Scientist: The target is a toxin from Bacillota, possibly just one domain of it, and the binder is a nanobody.

Target sequence: MPTTEEIEKYLELVRLFIVEDKVDFIKGSDEKYTLGKLGISITDAFEMVKDLDVKNYYRGPSPDHRYPSQQVWEFGIPEIFEDEIPPHRDLYVKLTFRNTRGDLLMMSFHKARDLITYPYK

Starting nanobody: EVQLVESGGGVVQPGGSLRLSCAASGSIFGFFLMAWYRQAPGKQRELVALIRNDGSTYSADSVKGRFTISRVNAKDTVYLQMNSLRPEDTALYYCYMVRFVGGIPLDYWGQGTLVTVSS

Where does the nanobody sit?

Colleague: On a site built around a target helix carrying E6, K9, Y10, L13, L16, F17 and E20. Beside it are the strand residues W73 and F97, and loop positions including K22, P61 and N99 to R101, followed by G102. Numbering runs sequentially along each chain, with no antibody scheme. All structures and binding changes here are a model's predictions, not observations. Each candidate is compared with the parent sequence, meaning the best design so far.

Scientist: What does the swap N53D do in the nanobody's CDR2?

Colleague: Predicted binding is greatly reduced. N53 only grazes the target's N99 and G102, while D53 has no stable contact and the nanobody docks differently. The added negative charge may be unwelcome here, but such light contacts don't explain so large a loss.

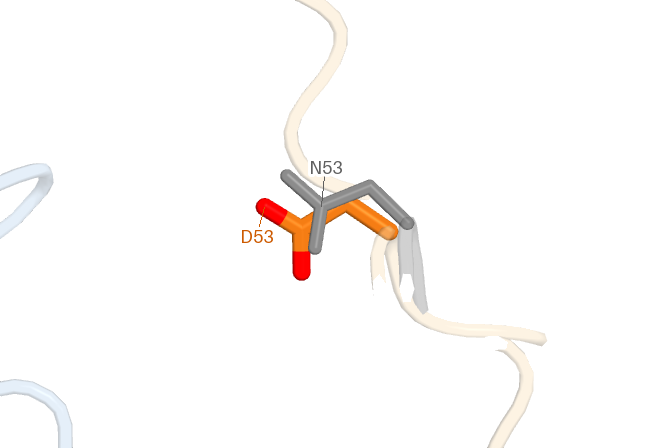
N53D, with the old binder laid onto the new pose and no target residue near enough to draw; close-ups show the old side chain in gray, the new in orange and target residues in blue. Here and below, any dashes link polar atoms that lie close in one sampled model; a bond that most other predictions lack is treated as absent in the text.

Scientist: How about F32N, in CDR1?

Colleague: Predicted binding is essentially unchanged. F32 lies against the target's F17 and F97, whereas the small, polar asparagine just brushes N99. The binder's D54 picks up contact with the target's R101, which may compensate. The aromatic contact seems less necessary than it looks.

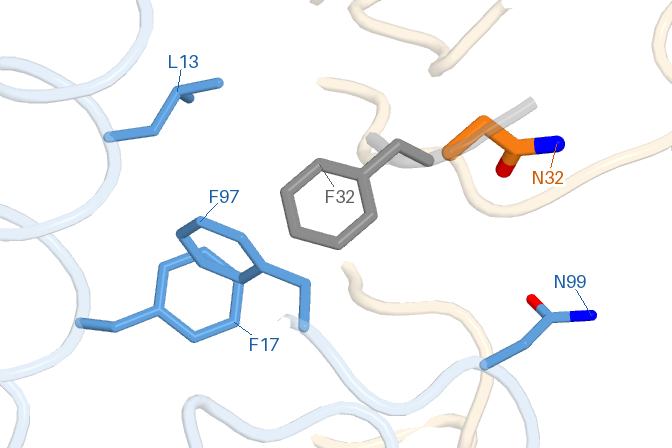
F32N beside target residues L13, F17, F97 and N99.

Scientist: And D107V, in CDR3?

Colleague: That also leaves predicted binding about the same. D107 forms a salt bridge with the target's K9, and valine keeps the contact without the charge pairing. The binder's Y96 also loses its hydrogen bond to K9, and its P105 loses touch with the target's L13. These contacts apparently contribute little overall, perhaps because water competes for polar groups at the surface.

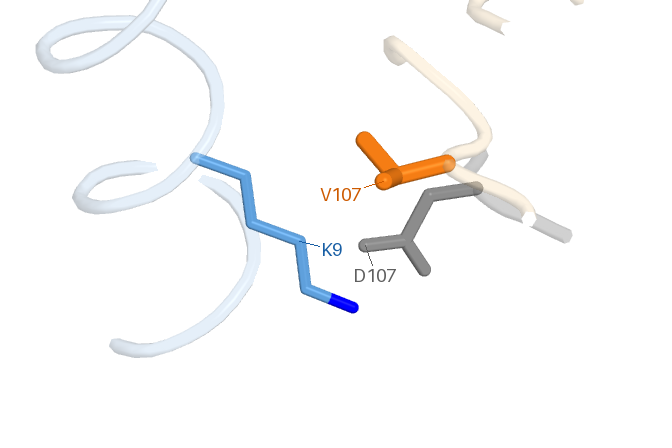
D107V next to the target's K9.

Scientist: What happens with S56Y, in CDR2?

Colleague: The modelled interaction gets weaker. Serine hardly reaches the target's K22, and tyrosine rests against it, but the binder's L50 comes away from the target's L16. The bigger ring may gain its contact by nudging the loop out of place.

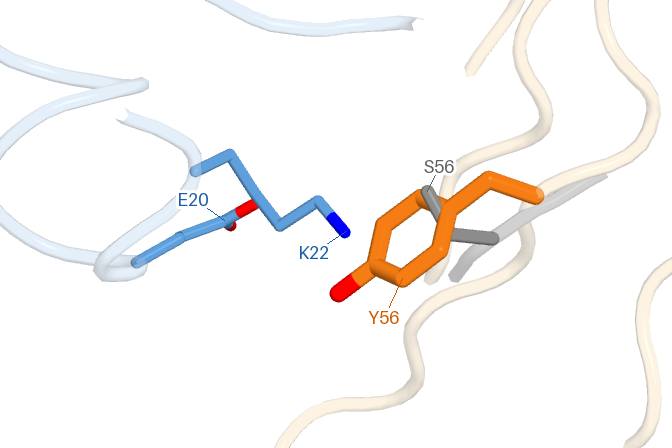
S56Y with target residues E20 and K22.

Scientist: What about L33H, in CDR1?

Colleague: Predicted binding is sharply reduced, and the model cannot place this candidate reliably. L33 sits at the fringe of the target's L13, L16 and F17. A polar ring may suit that greasy patch poorly, though there are no trustworthy new contacts to check the idea against.

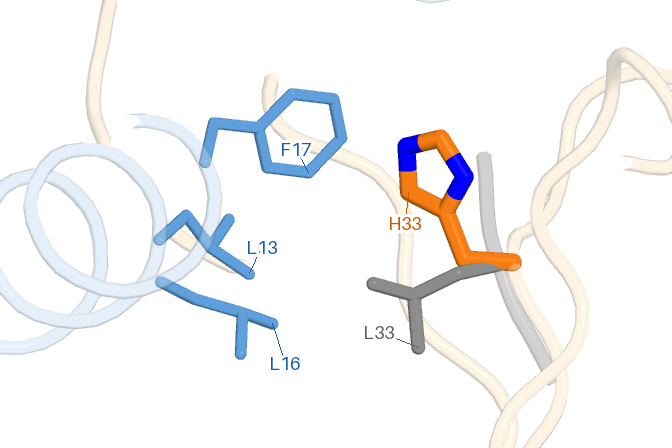
L33H, with the variant laid onto the earlier design's pose, near target residues L13, L16 and F17.

Scientist: How does G103E fare, in CDR3?

Colleague: The modelled interaction gets much weaker, again without a dependable docking position. In the parent sequence, the backbone of G103 hydrogen-bonds to the target's W73. Glycine permits close approaches and unusual backbone angles, so a side chain could interfere with either.

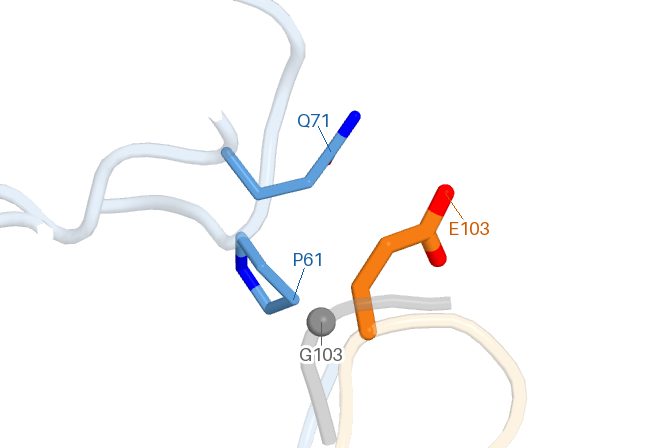
G103E near the target's P61 and Q71.

Scientist: And L50F, at the start of CDR2?

Colleague: There is no clear change in predicted binding. Phenylalanine meets the target's L16 just as leucine does, and the binder's R52 gains contact with the target's G102. Either hydrophobic side chain seems to serve, so the starting design remains the parent sequence.

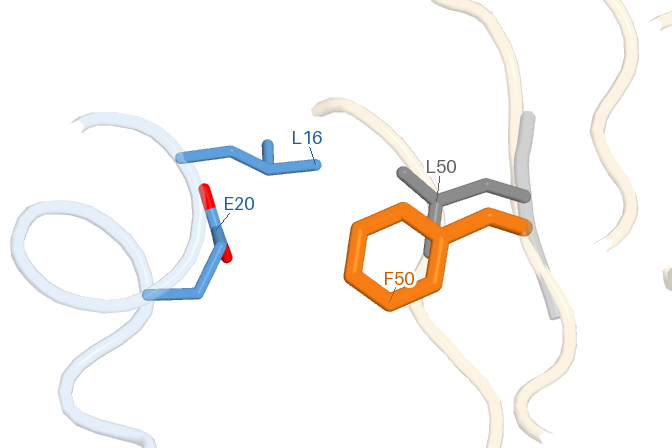
L50F with target residues L16 and E20.

Scientist: What does D54N do, further along that loop?

Colleague: Predicted binding is improved. D54 has a salt bridge to the target's K22 and touches G102. Asparagine gives those up and hydrogen-bonds to the backbone of the target's R101, while the binder's R52 now reaches G102. An amide can donate a hydrogen bond, which a charged aspartate cannot, and that may suit this target loop better. This candidate becomes the parent sequence.

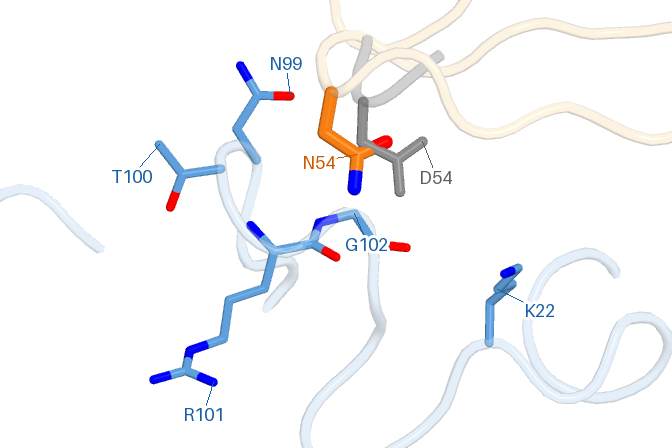
D54N among target residues K22, N99, T100, R101 and G102.

Scientist: With that in place, what about F32W?

Colleague: The modelled interaction gets far weaker. In this parent sequence, F32 nestles against the target's L13, F17 and F97. Tryptophan instead meets L16, F17, E20 and K22 and hydrogen-bonds to the backbone of G102, with the nanobody in a different orientation. Since asparagine is tolerated here, the likely trouble is excess bulk.

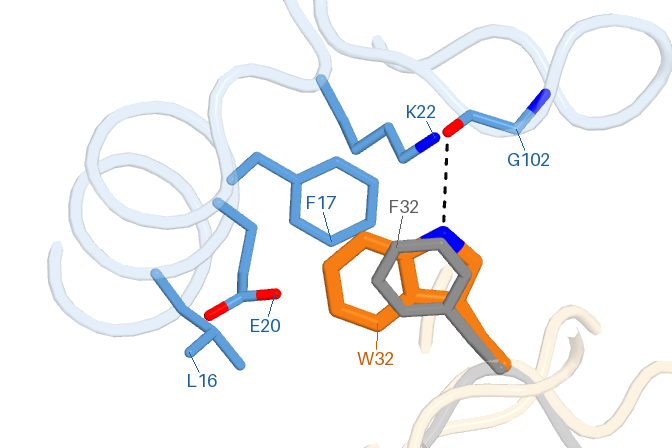
F32W, with the old binder laid onto the new pose, beside target residues L16, F17, E20, K22 and G102.

Scientist: What does G103S give?

Colleague: A large reduction in predicted binding. Serine touches the target's P61 and Q71 and hydrogen-bonds to Q71, but the backbone bond to W73 disappears. The binder's N53 also loses contact with the target's N99. Even a small, neutral side chain is costly, which suggests that the position needs glycine's shape or flexibility.

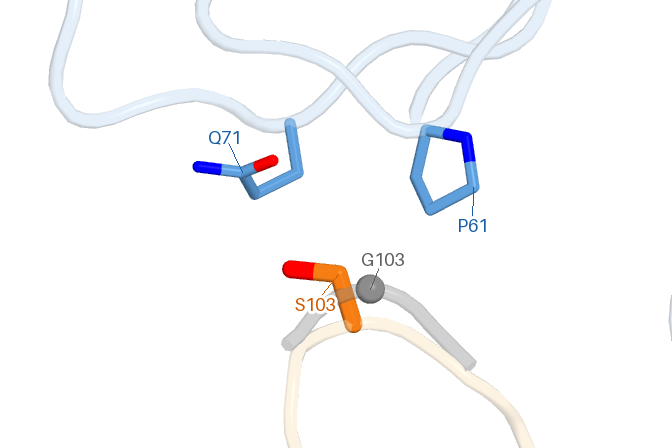
G103S near the target's P61 and Q71.

Scientist: How about R52T, in CDR2?

Colleague: The modelled interaction gets stronger. R52 touches the target's F17, K22 and G102 and forms a salt bridge with E20, but its positive charge lies close to that of K22. Threonine keeps only the G102 contact. Elsewhere, the binder's F32 gains contact with the target's N99, L33 with F17, and N54 with T100, while L50 leaves L16 and N53 leaves N99. Removing a long side chain and its repulsion plausibly lets the loops settle better. The parent sequence now carries R52T+D54N.

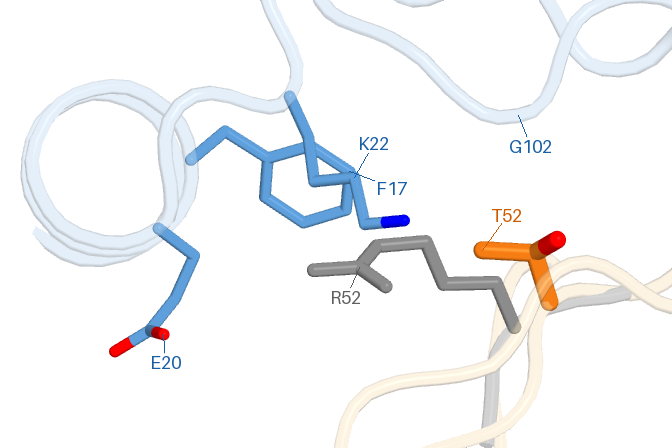
R52T with target residues F17, E20, K22 and G102.

Scientist: What does L33V do on that background?

Colleague: Predicted binding is reduced. Valine still touches the target's F17, as leucine does, but CDR1 rearranges: the binder's F31 takes over the contacts with F17, F97 and N99 from F32. Taken with the histidine result, this suggests that leucine's shape, as well as its hydrophobicity, helps position the loop.

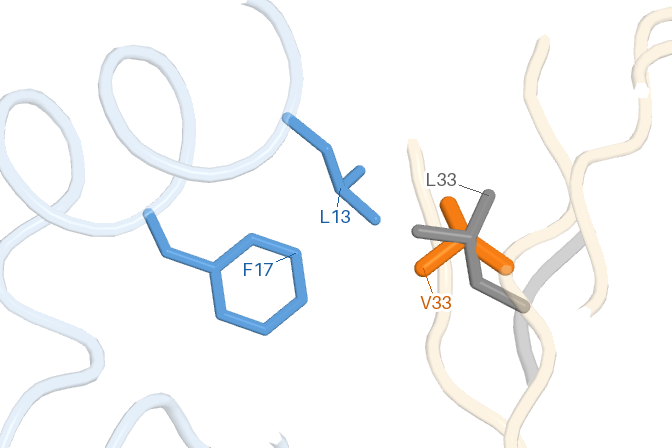
L33V beside the target's L13 and F17.

Scientist: And G103E, this time in the current parent sequence?

Colleague: Predicted binding is again greatly reduced. Glutamate lies against the target's P61 and Q71, and the backbone bond to W73 is gone, as with serine. The binder's F100 loses the target's Y10, and its D107 ends up near the like-charged target residue E12, although F32 gains L13. The disturbance seems to spread along CDR3.

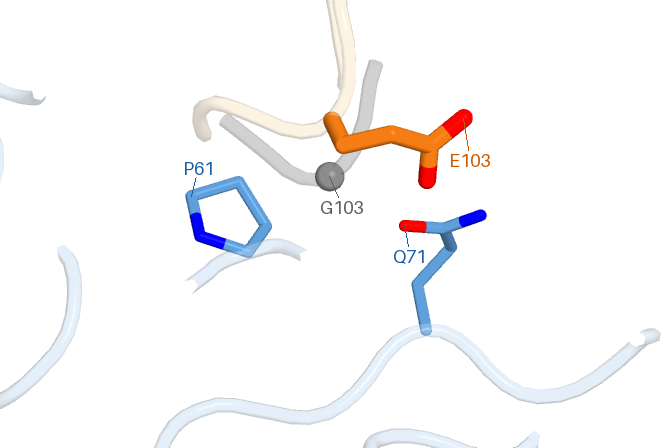
G103E with target residues P61 and Q71.

Scientist: What happens with D107Y?

Colleague: The modelled interaction becomes much weaker. Tyrosine still touches the target's K9, trading the salt bridge for a hydrogen bond to its backbone, and the binder's P105 loses contact with K9. Valine drops the salt bridge at no clear cost, albeit in the starting design, so the ring's bulk is a likelier cause than the missing charge.

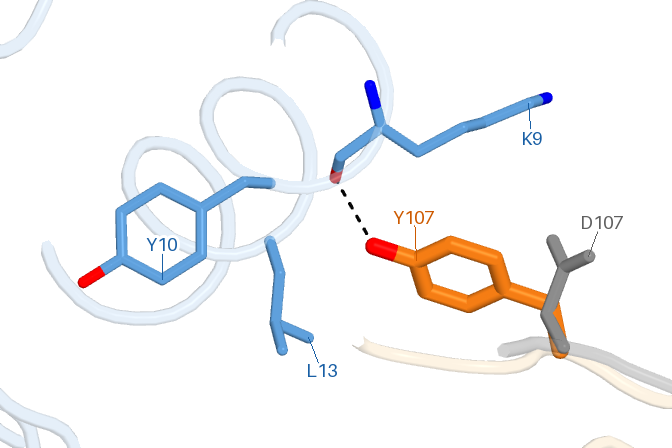
D107Y near target residues K9, Y10 and L13.

Scientist: How about P105V, also in CDR3?

Colleague: Predicted binding stays about level. Valine lies against the target's K9 and Y10 as proline does, and the binder's F32 gains contact with the target's L13. The loop does not appear to depend on proline's rigidity.

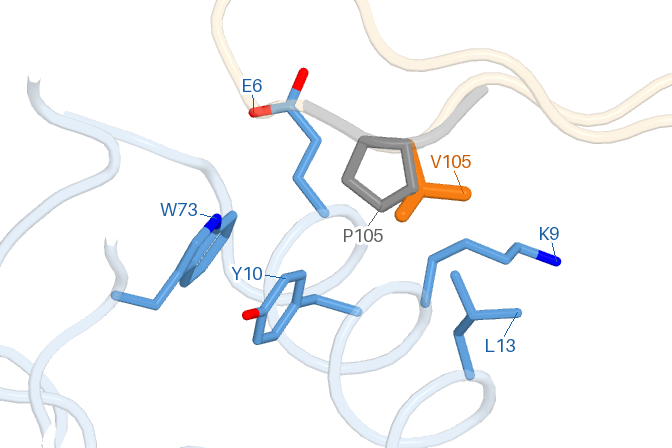
P105V among target residues E6, K9, Y10, L13 and W73.

Scientist: And P105I?

Colleague: Predicted binding is effectively unchanged. Isoleucine keeps the K9 and Y10 contacts and extends to the target's L13. The binder's F32 also gains L13, but its V98 loses it, so the contacts may simply be redistributed.

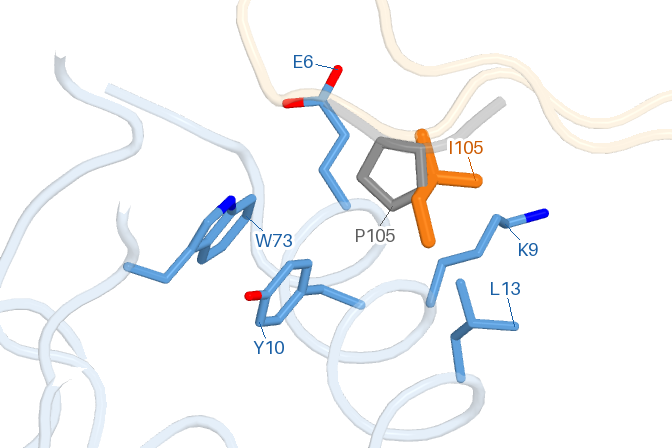
P105I among target residues E6, K9, Y10, L13 and W73.

Scientist: Which design comes out best overall?

Colleague: The one with R52T+D54N. Its predicted binding is greatly improved over the start, and the model is confident about its interface.

Final nanobody: EVQLVESGGGVVQPGGSLRLSCAASGSIFGFFLMAWYRQAPGKQRELVALITNNGSTYSADSVKGRFTISRVNAKDTVYLQMNSLRPEDTALYYCYMVRFVGGIPLDYWGQGTLVTVSS

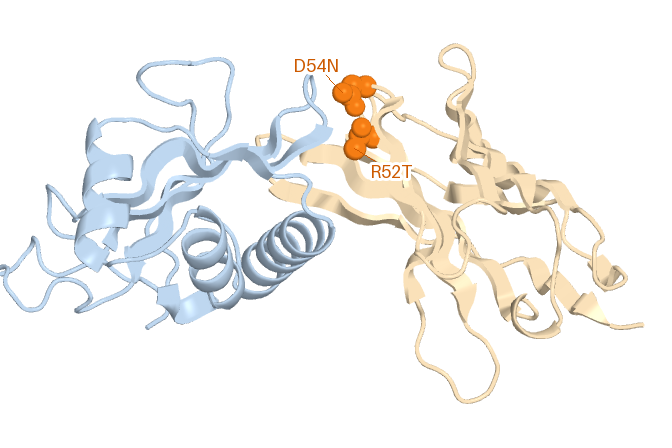
The whole final complex, with the target in pale blue, the binder in pale orange and the side chains changed by R52T+D54N as orange spheres.

Scientist: So what does this target want from a binder?

Colleague: The predictions favor hydrophobic cover for the target's helix and neighboring strands. The binder's V98 and F100 meet L13, with F100 also reaching Y10 and F97, while I104 rests against E6, P61 and W73. None of those binder positions is varied, so that reading rests on contacts alone. The swaps do support glycine at binder position 103, for its backbone bond to W73, and leucine at 33, against F17.

In CDR2, they favor compact, neutral, polar side chains: T52 against the target's G102, and N54 hydrogen-bonding to the backbone of T100 and R101. Both outperform charged residues that make salt bridges. The binder's T57 and Y58 add hydrogen bonds to the target's K22 and E20.

There is some freedom: binder position 105 accepts proline, valine or isoleucine, and the starting design tolerates phenylalanine at 50, asparagine at 32 and valine at 107. The predictions argue against any side chain at 103, aspartate at 53, histidine or valine at 33, tryptophan at 32, and tyrosine at 56 or 107, even where the new residue makes contacts of its own.